Mutational analysis of a minibinder designed against rubrerythrin

The target was a rubrerythrin from a Chloroflexia bacterium, represented by a sequence that may be only one domain of the protein. Its binding site combined a helical surface, bearing both hydrophobic and charged side chains, with loops near either end of the chain.

Target sequence: MNNDDIDFSVSDVEYNVITTLSSLLQSEEVLAKYADDADEEGNAELAGMFRSLRGHNQQHALELRNALCRMIEQNP

The starting design was a helical minibinder of 81 residues: PSEEILEEFRKLVKKIAKKINAPIAYLLLDIAEEALEKGKATKSAMINIFKLFVPVLKPMVSKKDYEELKKEIEEFIRKIL

Predicted structure:
Amino acid sequence: MNNDDIDFSVSDVEYNVITTLSSLLQSEEVLAKYADDADEEGNAELAGMFRSLRGHNQQHALELRNALCRMIEQNP
Amino acid sequence: PSEEILEEFRKLVKKIAKKINAPIAYLLLDIAEEALEKGKATKSAMINIFKLFVPVLKPMVSKKDYEELKKEIEEFIRKIL
């Protein structure tokens, strides 16, 4: 038994929120690049689709960020 | 917490984020800075921020960097407990 160890374990739900949020945030830069690449090939339809998906992912990322902040405040 | 503790927290969060070249570094910085700005960086909040992020950080940095960062985080938490 380690008397000095800090317990860094988290619940599956907490871990899943953080990892999903990380993926959504990563998608913002990736989808912006994909939209630019589509524009460079003259495919405005796909560029628009990537930008629309990026916007939806930003909305969901905000919701998960708010949930994460509540978790931080509620854990004594 | 004292201003010295809050500045140490900010410095450690920035050090962690610098080791990661990924959007989760953004998330950690953004959450930590918001807590500091709103006067909500209590002992509990700072500890919870580190507890939630350490497991996620482990696969994102080298083993050497992870062990160094974890040690620094533990030292910080012990100081404010």
């Amino acid at each position: 038994m380690n008397n000095d160890d800090i317990d860094f374990s988290v619940s599956d739900v907490e871990y899943n929120v953080i990892t999903t949020l990380s993926s959504l945030l990563q998608s913002e830069e990736v989808l912006a690049k994909y939209a630019d690449d589509a524009d460079e090939e003259g495919n405005a339809e796909l560029a628009g689709m990537f930008r629309s998906l990026r916007g939806h992912n930003q909305q969901h990322a905000l919701e998960l960020r708010n949930a994460l902040c509540r978790m931080i405040e509620q854990n004594p | 917490p004292s201003e010295e503790i809050l500045e140490e927290f900010r410095k450690l969060v920035k050090k962690i984020a610098k080791k990661i070249n990924a959007p989760i570094a953004y998330l950690l910085l953004d959450i930590a800075e918001e807590a500091l700005e709103k006067g909500k960086a209590t002992k509990s909040a700072m500890i919870n921020i580190f507890k939630l992020f350490v497991p996620v950080l482990k696969p994102m940095v080298s083993k050497k960097d992870y062990e160094e960062l974890k040690k620094e985080i533990e030292e910080f938490i012990r100081k404010i407990l």

Binder helix 2 lay against the target's helices, from Ile18 to Gln26 and around Arg65 and Leu68. Helix 3 reached from target Ile72 and Asn75 across to Phe8, and helix 4 met the target's N-terminal loop. All structures and binding effects described here were computed, and none was measured. Each trial was made from, and compared with, the working design, meaning the best one found up to that point.

Trial 1. Glu34Val and Ser44Asp were introduced together. Glu34, in binder helix 2, had formed a salt bridge with target Arg65, while Ser44, in helix 3, had hydrogen-bonded to the backbone of target Asn75. The modelled interface deteriorated, and the starting design was kept. The variant could not be placed reliably on the target. Valine cannot pair with arginine, and aspartate lacks serine's hydroxyl donor, so either mutation may have been responsible.

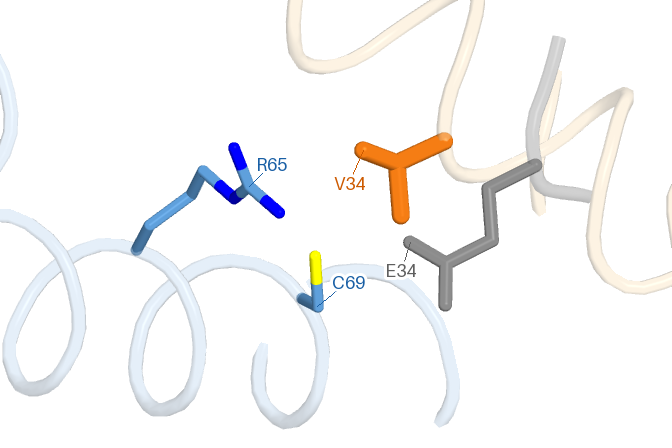
Glu34Val is shown beside target Arg65 and Cys69, with the old side chain in gray, the new one in orange and target residues in blue. Throughout, dashed lines are the polar contacts of just the one model drawn; the description keeps to bonds found in a majority of the models.

Trial 2. Ile24Asp and Leu27Phe altered helix 2, where Ile24 had rested on target Ile18 and Ser22, and Leu27 on target Leu21 and Leu25. This variant was expected to be a weaker binder and was set aside. No dependable model of its complex emerged. A charge next to Ile18 or a rigid ring among the leucines could have disturbed the fit, but the two effects were not separated.

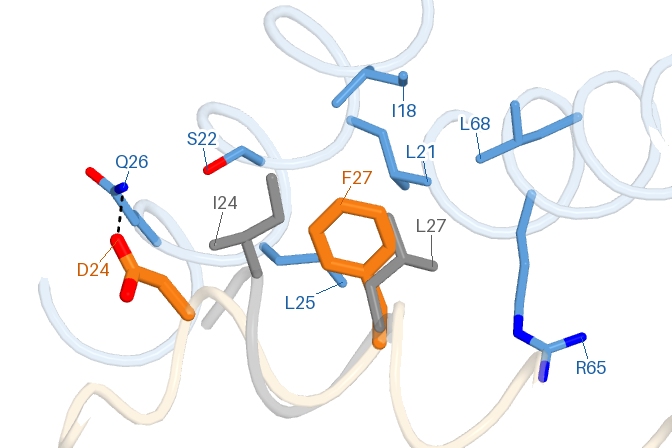
Ile24Asp and Leu27Phe are shown with target residues including Ile18, Leu21, Ser22 and Leu25.

Trial 3. Ala22Pro, in the binder loop before helix 2, was combined with Met60Phe in helix 3. Neither original residue had kept a steady contact with the target. Computed binding went down, and the pair was discarded. The binding geometry became uncertain, which the contacts did not explain; an effect on the binder's own fold was one possibility.

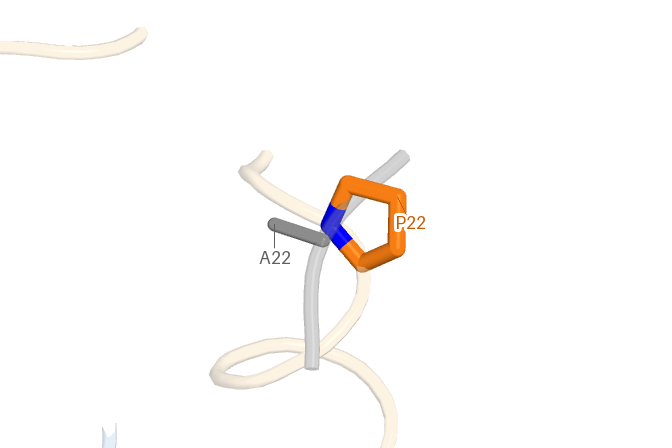
Ala22Pro is shown with no target residue near enough to be drawn.

Trial 4. Lys51Glu reversed the charge of a helix 3 residue that had lain against target Phe8. The modelled interface deteriorated, leaving the starting design in place. No trustworthy bound arrangement was found. Lysine can lay its long aliphatic stem on an aromatic ring, and its charge complements a target loop containing Asp4, Asp5 and Asp7. The shorter, negative glutamate probably suited both features less well.

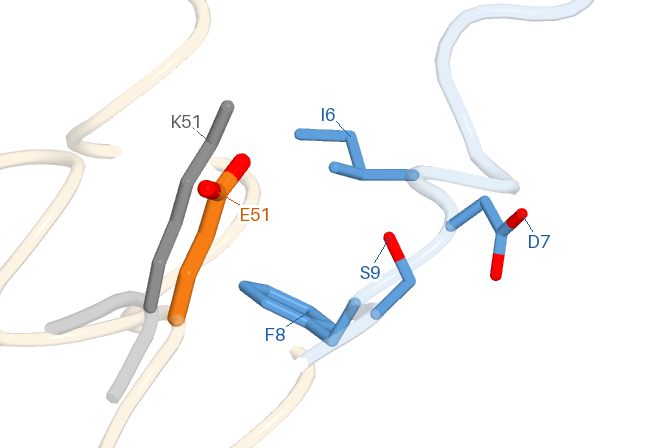
Lys51Glu is shown with target Ile6, Asp7, Phe8 and Ser9.

Trial 5. Leu52Tyr enlarged a helix 3 side chain that had touched target Glu14, Ile18 and Ile72. The variant was expected to be a stronger binder and became the working design. Tyrosine retained those contacts, extended to target Val10, Leu68 and Met71, and hydrogen-bonded to Asn75. Elsewhere, binder Leu27 gained contact with target Arg65, while binder Pro55 and Val56 lost target Val10 and Tyr15, respectively. The ring probably filled the hydrophobic space between the target's helices more completely than leucine had.

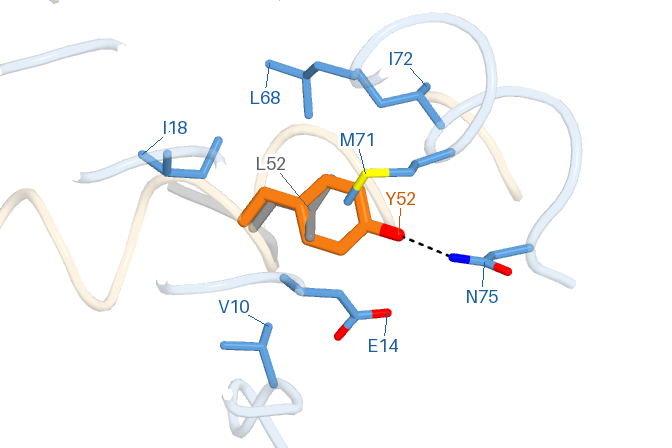
Leu52Tyr is shown among target Val10, Glu14, Ile18, Leu68, Met71, Ile72 and Asn75.

Trial 6. Tyr52Met replaced the ring that spanned target Val10, Glu14, Ile18, Leu68, Met71 and Ile72 and bonded to Asn75. Computed binding was essentially unchanged, and tyrosine was retained. Methionine gave up Leu68 and the hydrogen bond but reached the other residues, and binder Pro55 picked up contacts from target Phe8 to Val10. A long, largely nonpolar side chain therefore seemed to matter more here than the hydroxyl.

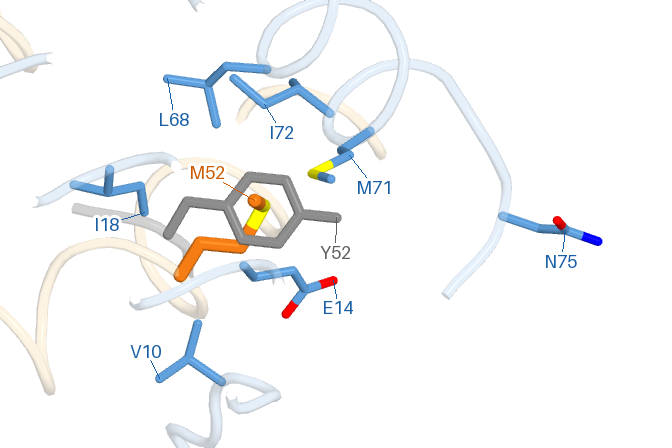
Tyr52Met is shown with target residues including Val10, Ile18, Leu68, Met71 and Ile72.

Trial 7. Ala45Asn was paired with Glu74Lys. Ala45, in helix 3, had only grazed target Ile72; Glu74, in helix 4, had contacted target Asp5, Ile6 and Phe8, placing its charge near the like charge of Asp5. The modelled interface neither improved nor deteriorated appreciably, so the working design stood. Asn45 packed against Ile72, and Lys74 kept Ile6 and Phe8 without forming a salt bridge. Small losses, including the hydrogen bond from binder Arg78 to the backbone of target Asp4, may have offset any benefit.

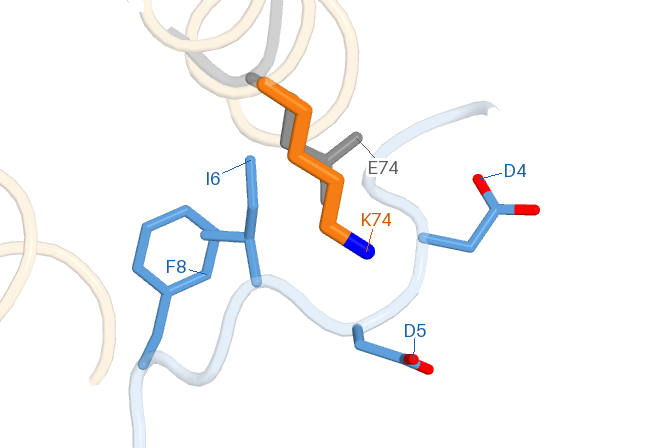
Glu74Lys is shown beside target Asp4, Asp5, Ile6 and Phe8.

Trial 8. Asp30Tyr exchanged a helix 2 carboxylate, which had formed a salt bridge with target Arg65, for an aromatic ring. Computed binding fell sharply, and the mutation was rejected. The binder no longer had a well-defined position on the target. Because Asp30 alone was changed, the result suggested that its charge pairing was important, although the bulk of tyrosine may also have interfered.

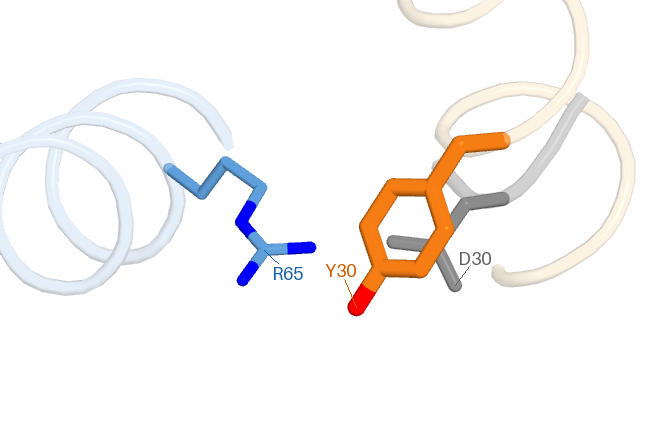
Asp30Tyr is shown next to target Arg65.

Trial 9. Ile49Val shortened a helix 3 side chain that had leaned on target Ile72. The variant was expected to bind about as well as the working design and was not adopted. Valine still reached Ile72, which binder Ile31 now touched too, whereas binder Phe53 lost target Leu68. Either branched hydrophobic residue appeared adequate at this position.

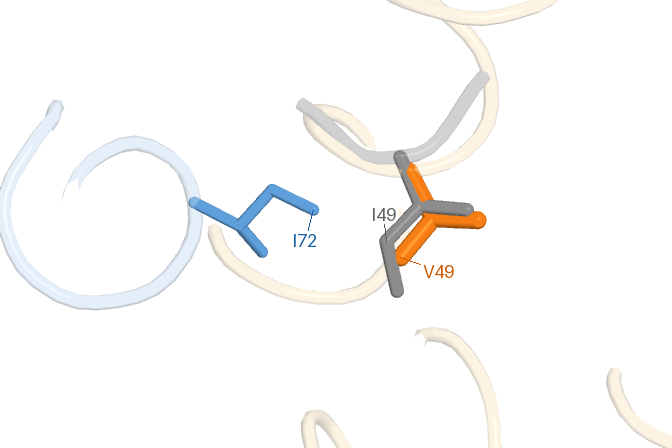
Ile49Val is shown against target Ile72.

Trial 10. Ile24Trp and Glu34Tyr placed aromatic residues in helix 2. In the working design, Ile24 had touched target Ser22, and Glu34 had paired with target Arg65. The modelled interface deteriorated, and neither mutation was kept. Trp24 hydrogen-bonded to Ser22, while Tyr34 contacted target Cys69 and hydrogen-bonded to Glu73. However, the Glu34 salt bridge disappeared, and helix 3 lost contacts with target Tyr15, Ile18 and Leu68. The new hydrogen bonds apparently did not repay these losses, which could not be assigned to either mutation alone.

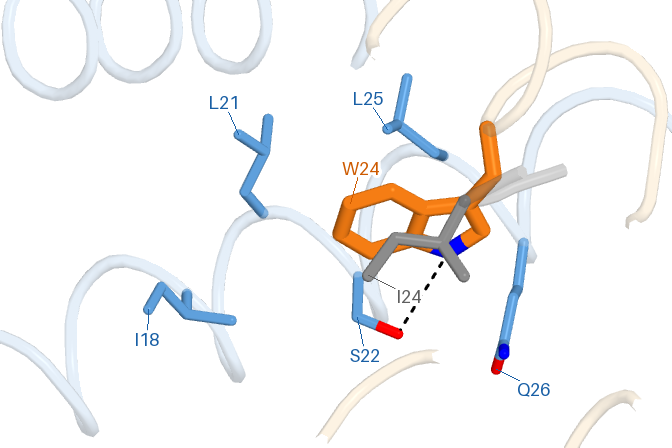
Ile24Trp is shown with target Ile18, Leu21, Ser22, Leu25 and Gln26.

Trial 11. Phe50Glu and Lys51Ser changed adjacent residues in helix 3. Phe50 had made only marginal contact with target Phe8, whereas Lys51 had packed against it. A much weaker binder was predicted, and the working design was unchanged. The complex could not be modelled with confidence. Serine lacks lysine's reach and charge, consistent with trial 4, but replacing a probably core-facing phenylalanine with glutamate could also have destabilized the binder.

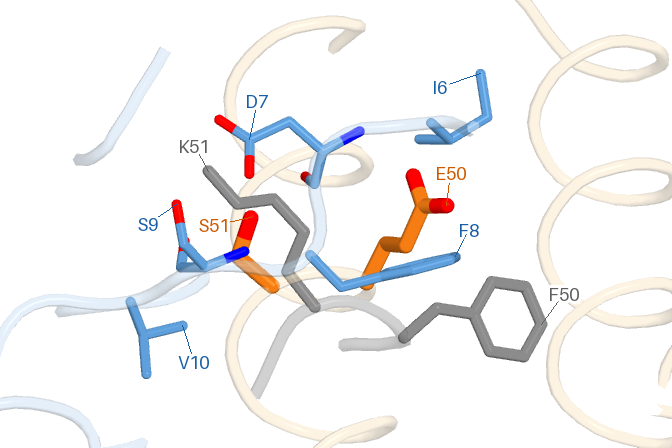
Phe50Glu and Lys51Ser, laid onto the earlier design's pose, are shown with the target segment from Ile6 to Val10.

Trial 12. Glu34Asp shortened the helix 2 partner of target Arg65, and Glu74Tyr replaced the helix 4 residue lying against target Asp5, Ile6 and Phe8. Computed binding stayed about level, and the pair was not carried forward. Asp34 preserved the salt bridge, though it sat close to the like charge of target Glu73, and Tyr74 still covered Ile6 and Phe8. Together with trial 7, this suggested that position 74 accepted varied side chains able to reach those hydrophobic residues.

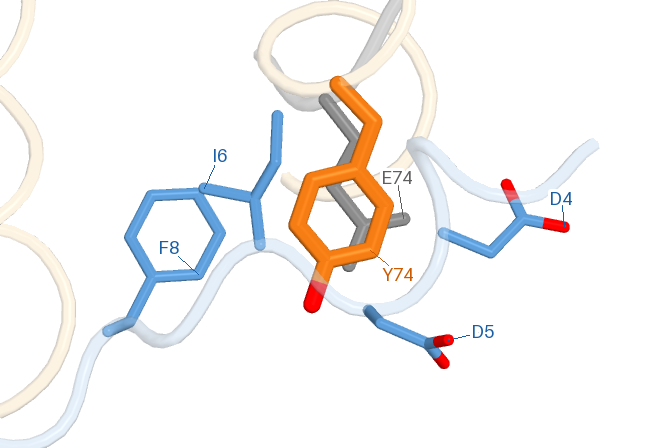
Glu74Tyr is shown beside target Asp4, Asp5, Ile6 and Phe8.

Trial 13. Ile24Phe changed only the helix 2 residue resting on target Ser22. The variant was expected to be a weaker binder, so isoleucine stayed. Phenylalanine touched Ser22 without gaining another partner, and binder Phe53 and Glu74 lost contact with target Leu68 and Asp5, respectively. The ring may have nudged the binder out of its preferred seating. The Phe53 contact was unlikely to be the whole explanation, since trial 9 had lost it without penalty.

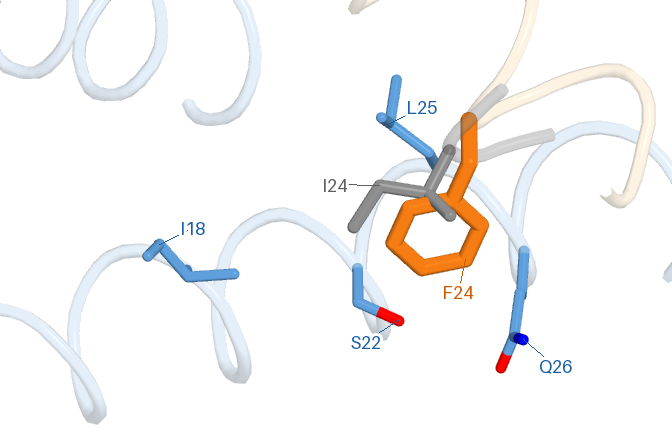
Ile24Phe is shown with target Ile18, Ser22, Leu25 and Gln26.

Trial 14. Leu27Glu put a charge in helix 2, where leucine had contacted target Leu21, Leu25 and Arg65. The modelled interface improved greatly, and this variant became the working design. Glu27 still packed against Leu25 and Arg65 and added a salt bridge to the arginine, joining binder Asp30 and Glu34. Binder Ile24 took over the contact with target Leu21. The Tyr52 hydrogen bond moved from target Asn75 to Glu14, and binder Phe53 and Val56 lost their contacts with target Leu68 and Ile18. Glutamate probably suited this boundary because its methylene groups preserved some packing while its carboxylate met the positive charge.

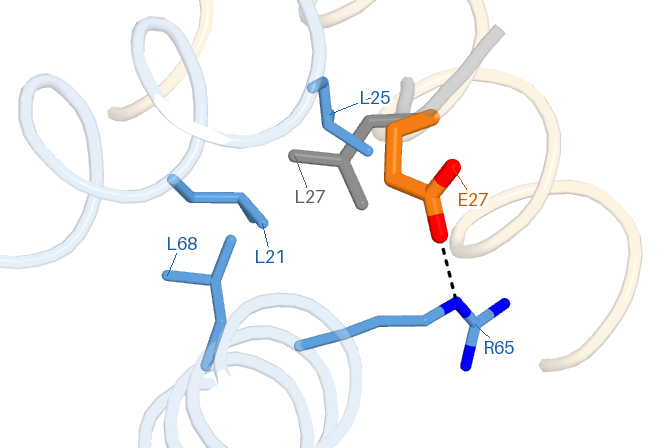
Leu27Glu is shown with target Leu21, Leu25, Arg65 and Leu68.

Trial 15. Tyr52Arg replaced the helix 3 ring that contacted target Val10, Ile18, Leu68, Met71 and Ile72 and hydrogen-bonded to Glu14. Computed binding went down steeply, and tyrosine remained. No convincing complex was obtained. Although arginine might in principle pair with Glu14, the surroundings were mostly hydrophobic. They had accommodated leucine, methionine and tyrosine, and probably made burying a charge too costly.

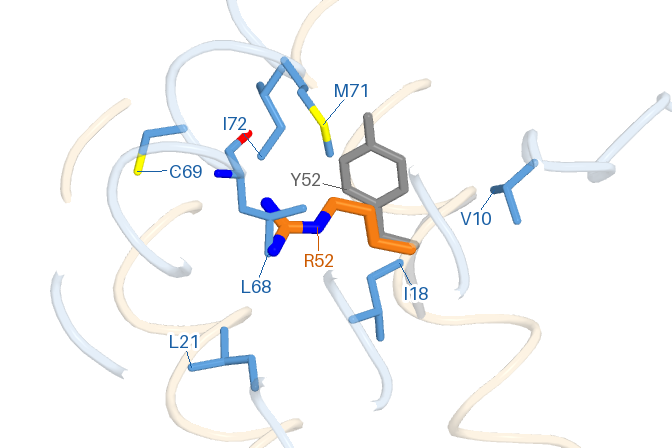
Tyr52Arg, laid onto the earlier design's pose, is shown with target residues including Val10, Ile18, Leu68, Met71 and Ile72.

Trial 16. Leu28Ala trimmed a helix 2 residue that had only brushed target Leu68. The variant was expected to be a far weaker binder and was dropped. Its placement on the target became unreliable. So slight a contact could hardly account for this, and Leu28 may instead have supported the packing of the binder's own helices.

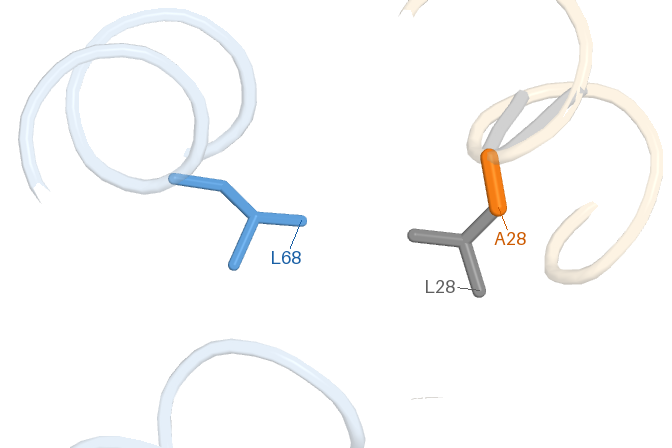
Leu28Ala, laid onto the earlier design's pose, is shown near target Leu68.

Trial 17. Ala45Val and Pro55Leu were both made in helix 3, where Ala45 had scarcely reached target Ile72 and Pro55 had rested on target Tyr15. Computed binding went up, and both mutations entered the working design. Val45 packed against Ile72, while Leu55 kept Tyr15 and added target Ile18. Fuller hydrophobic coverage was a likely cause, and removing proline may also have regularized the helix. Neither mutation was tested alone, so their shares were unknown.

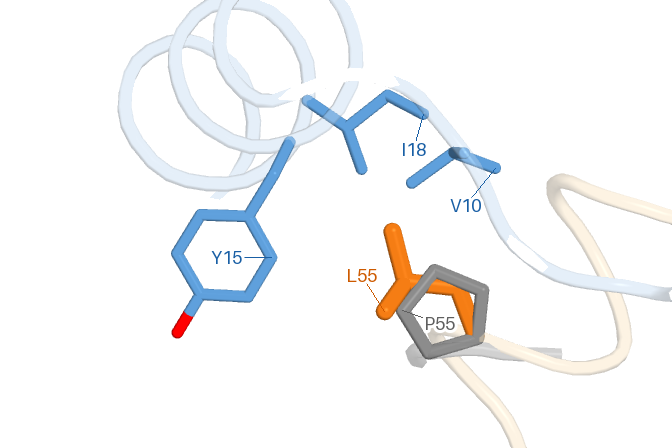
Pro55Leu is shown with target Val10, Tyr15 and Ile18.

The best design overall carried Leu27Glu, Ala45Val, Leu52Tyr and Pro55Leu. Its interface was modelled with confidence, and it was expected to be a much stronger binder than the starting design.

Final sequence: PSEEILEEFRKLVKKIAKKINAPIAYELLDIAEEALEKGKATKSVMINIFKYFVLVLKPMVSKKDYEELKKEIEEFIRKIL

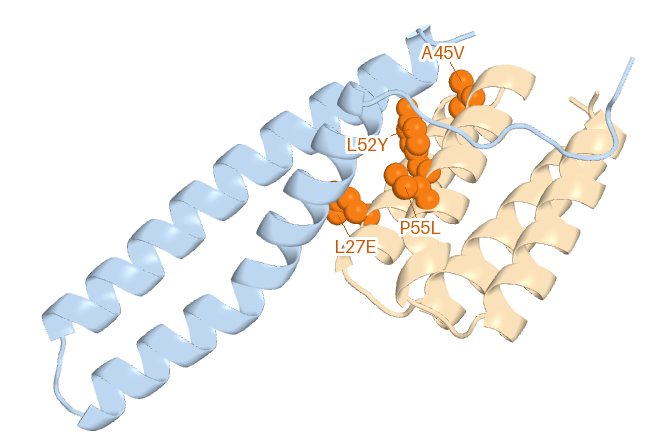
The final complex is shown with the target in pale blue, the binder in pale orange and the side chains that differ from the start as orange spheres.

Taken together, the predictions favored a binder that surrounded target Arg65 with carboxylates, supplied by Glu27, Asp30 and an acidic residue at position 34. They also favored tyrosine or methionine at binder position 52, filling the hydrophobic space between target Ile18 and Ile72. Aliphatic residues suited the flanks, with isoleucine at 24, isoleucine or valine at 49, and Val45 and Leu55 as a pair. Along the acidic target loop bearing Phe8, lysine was preferred at binder position 51, whereas position 74 was permissive. The predictions disfavored arginine at 52, glutamate at 51, aromatic rings at 24 and 30, and the trimming of Leu28, which mattered despite making almost no contact with the target.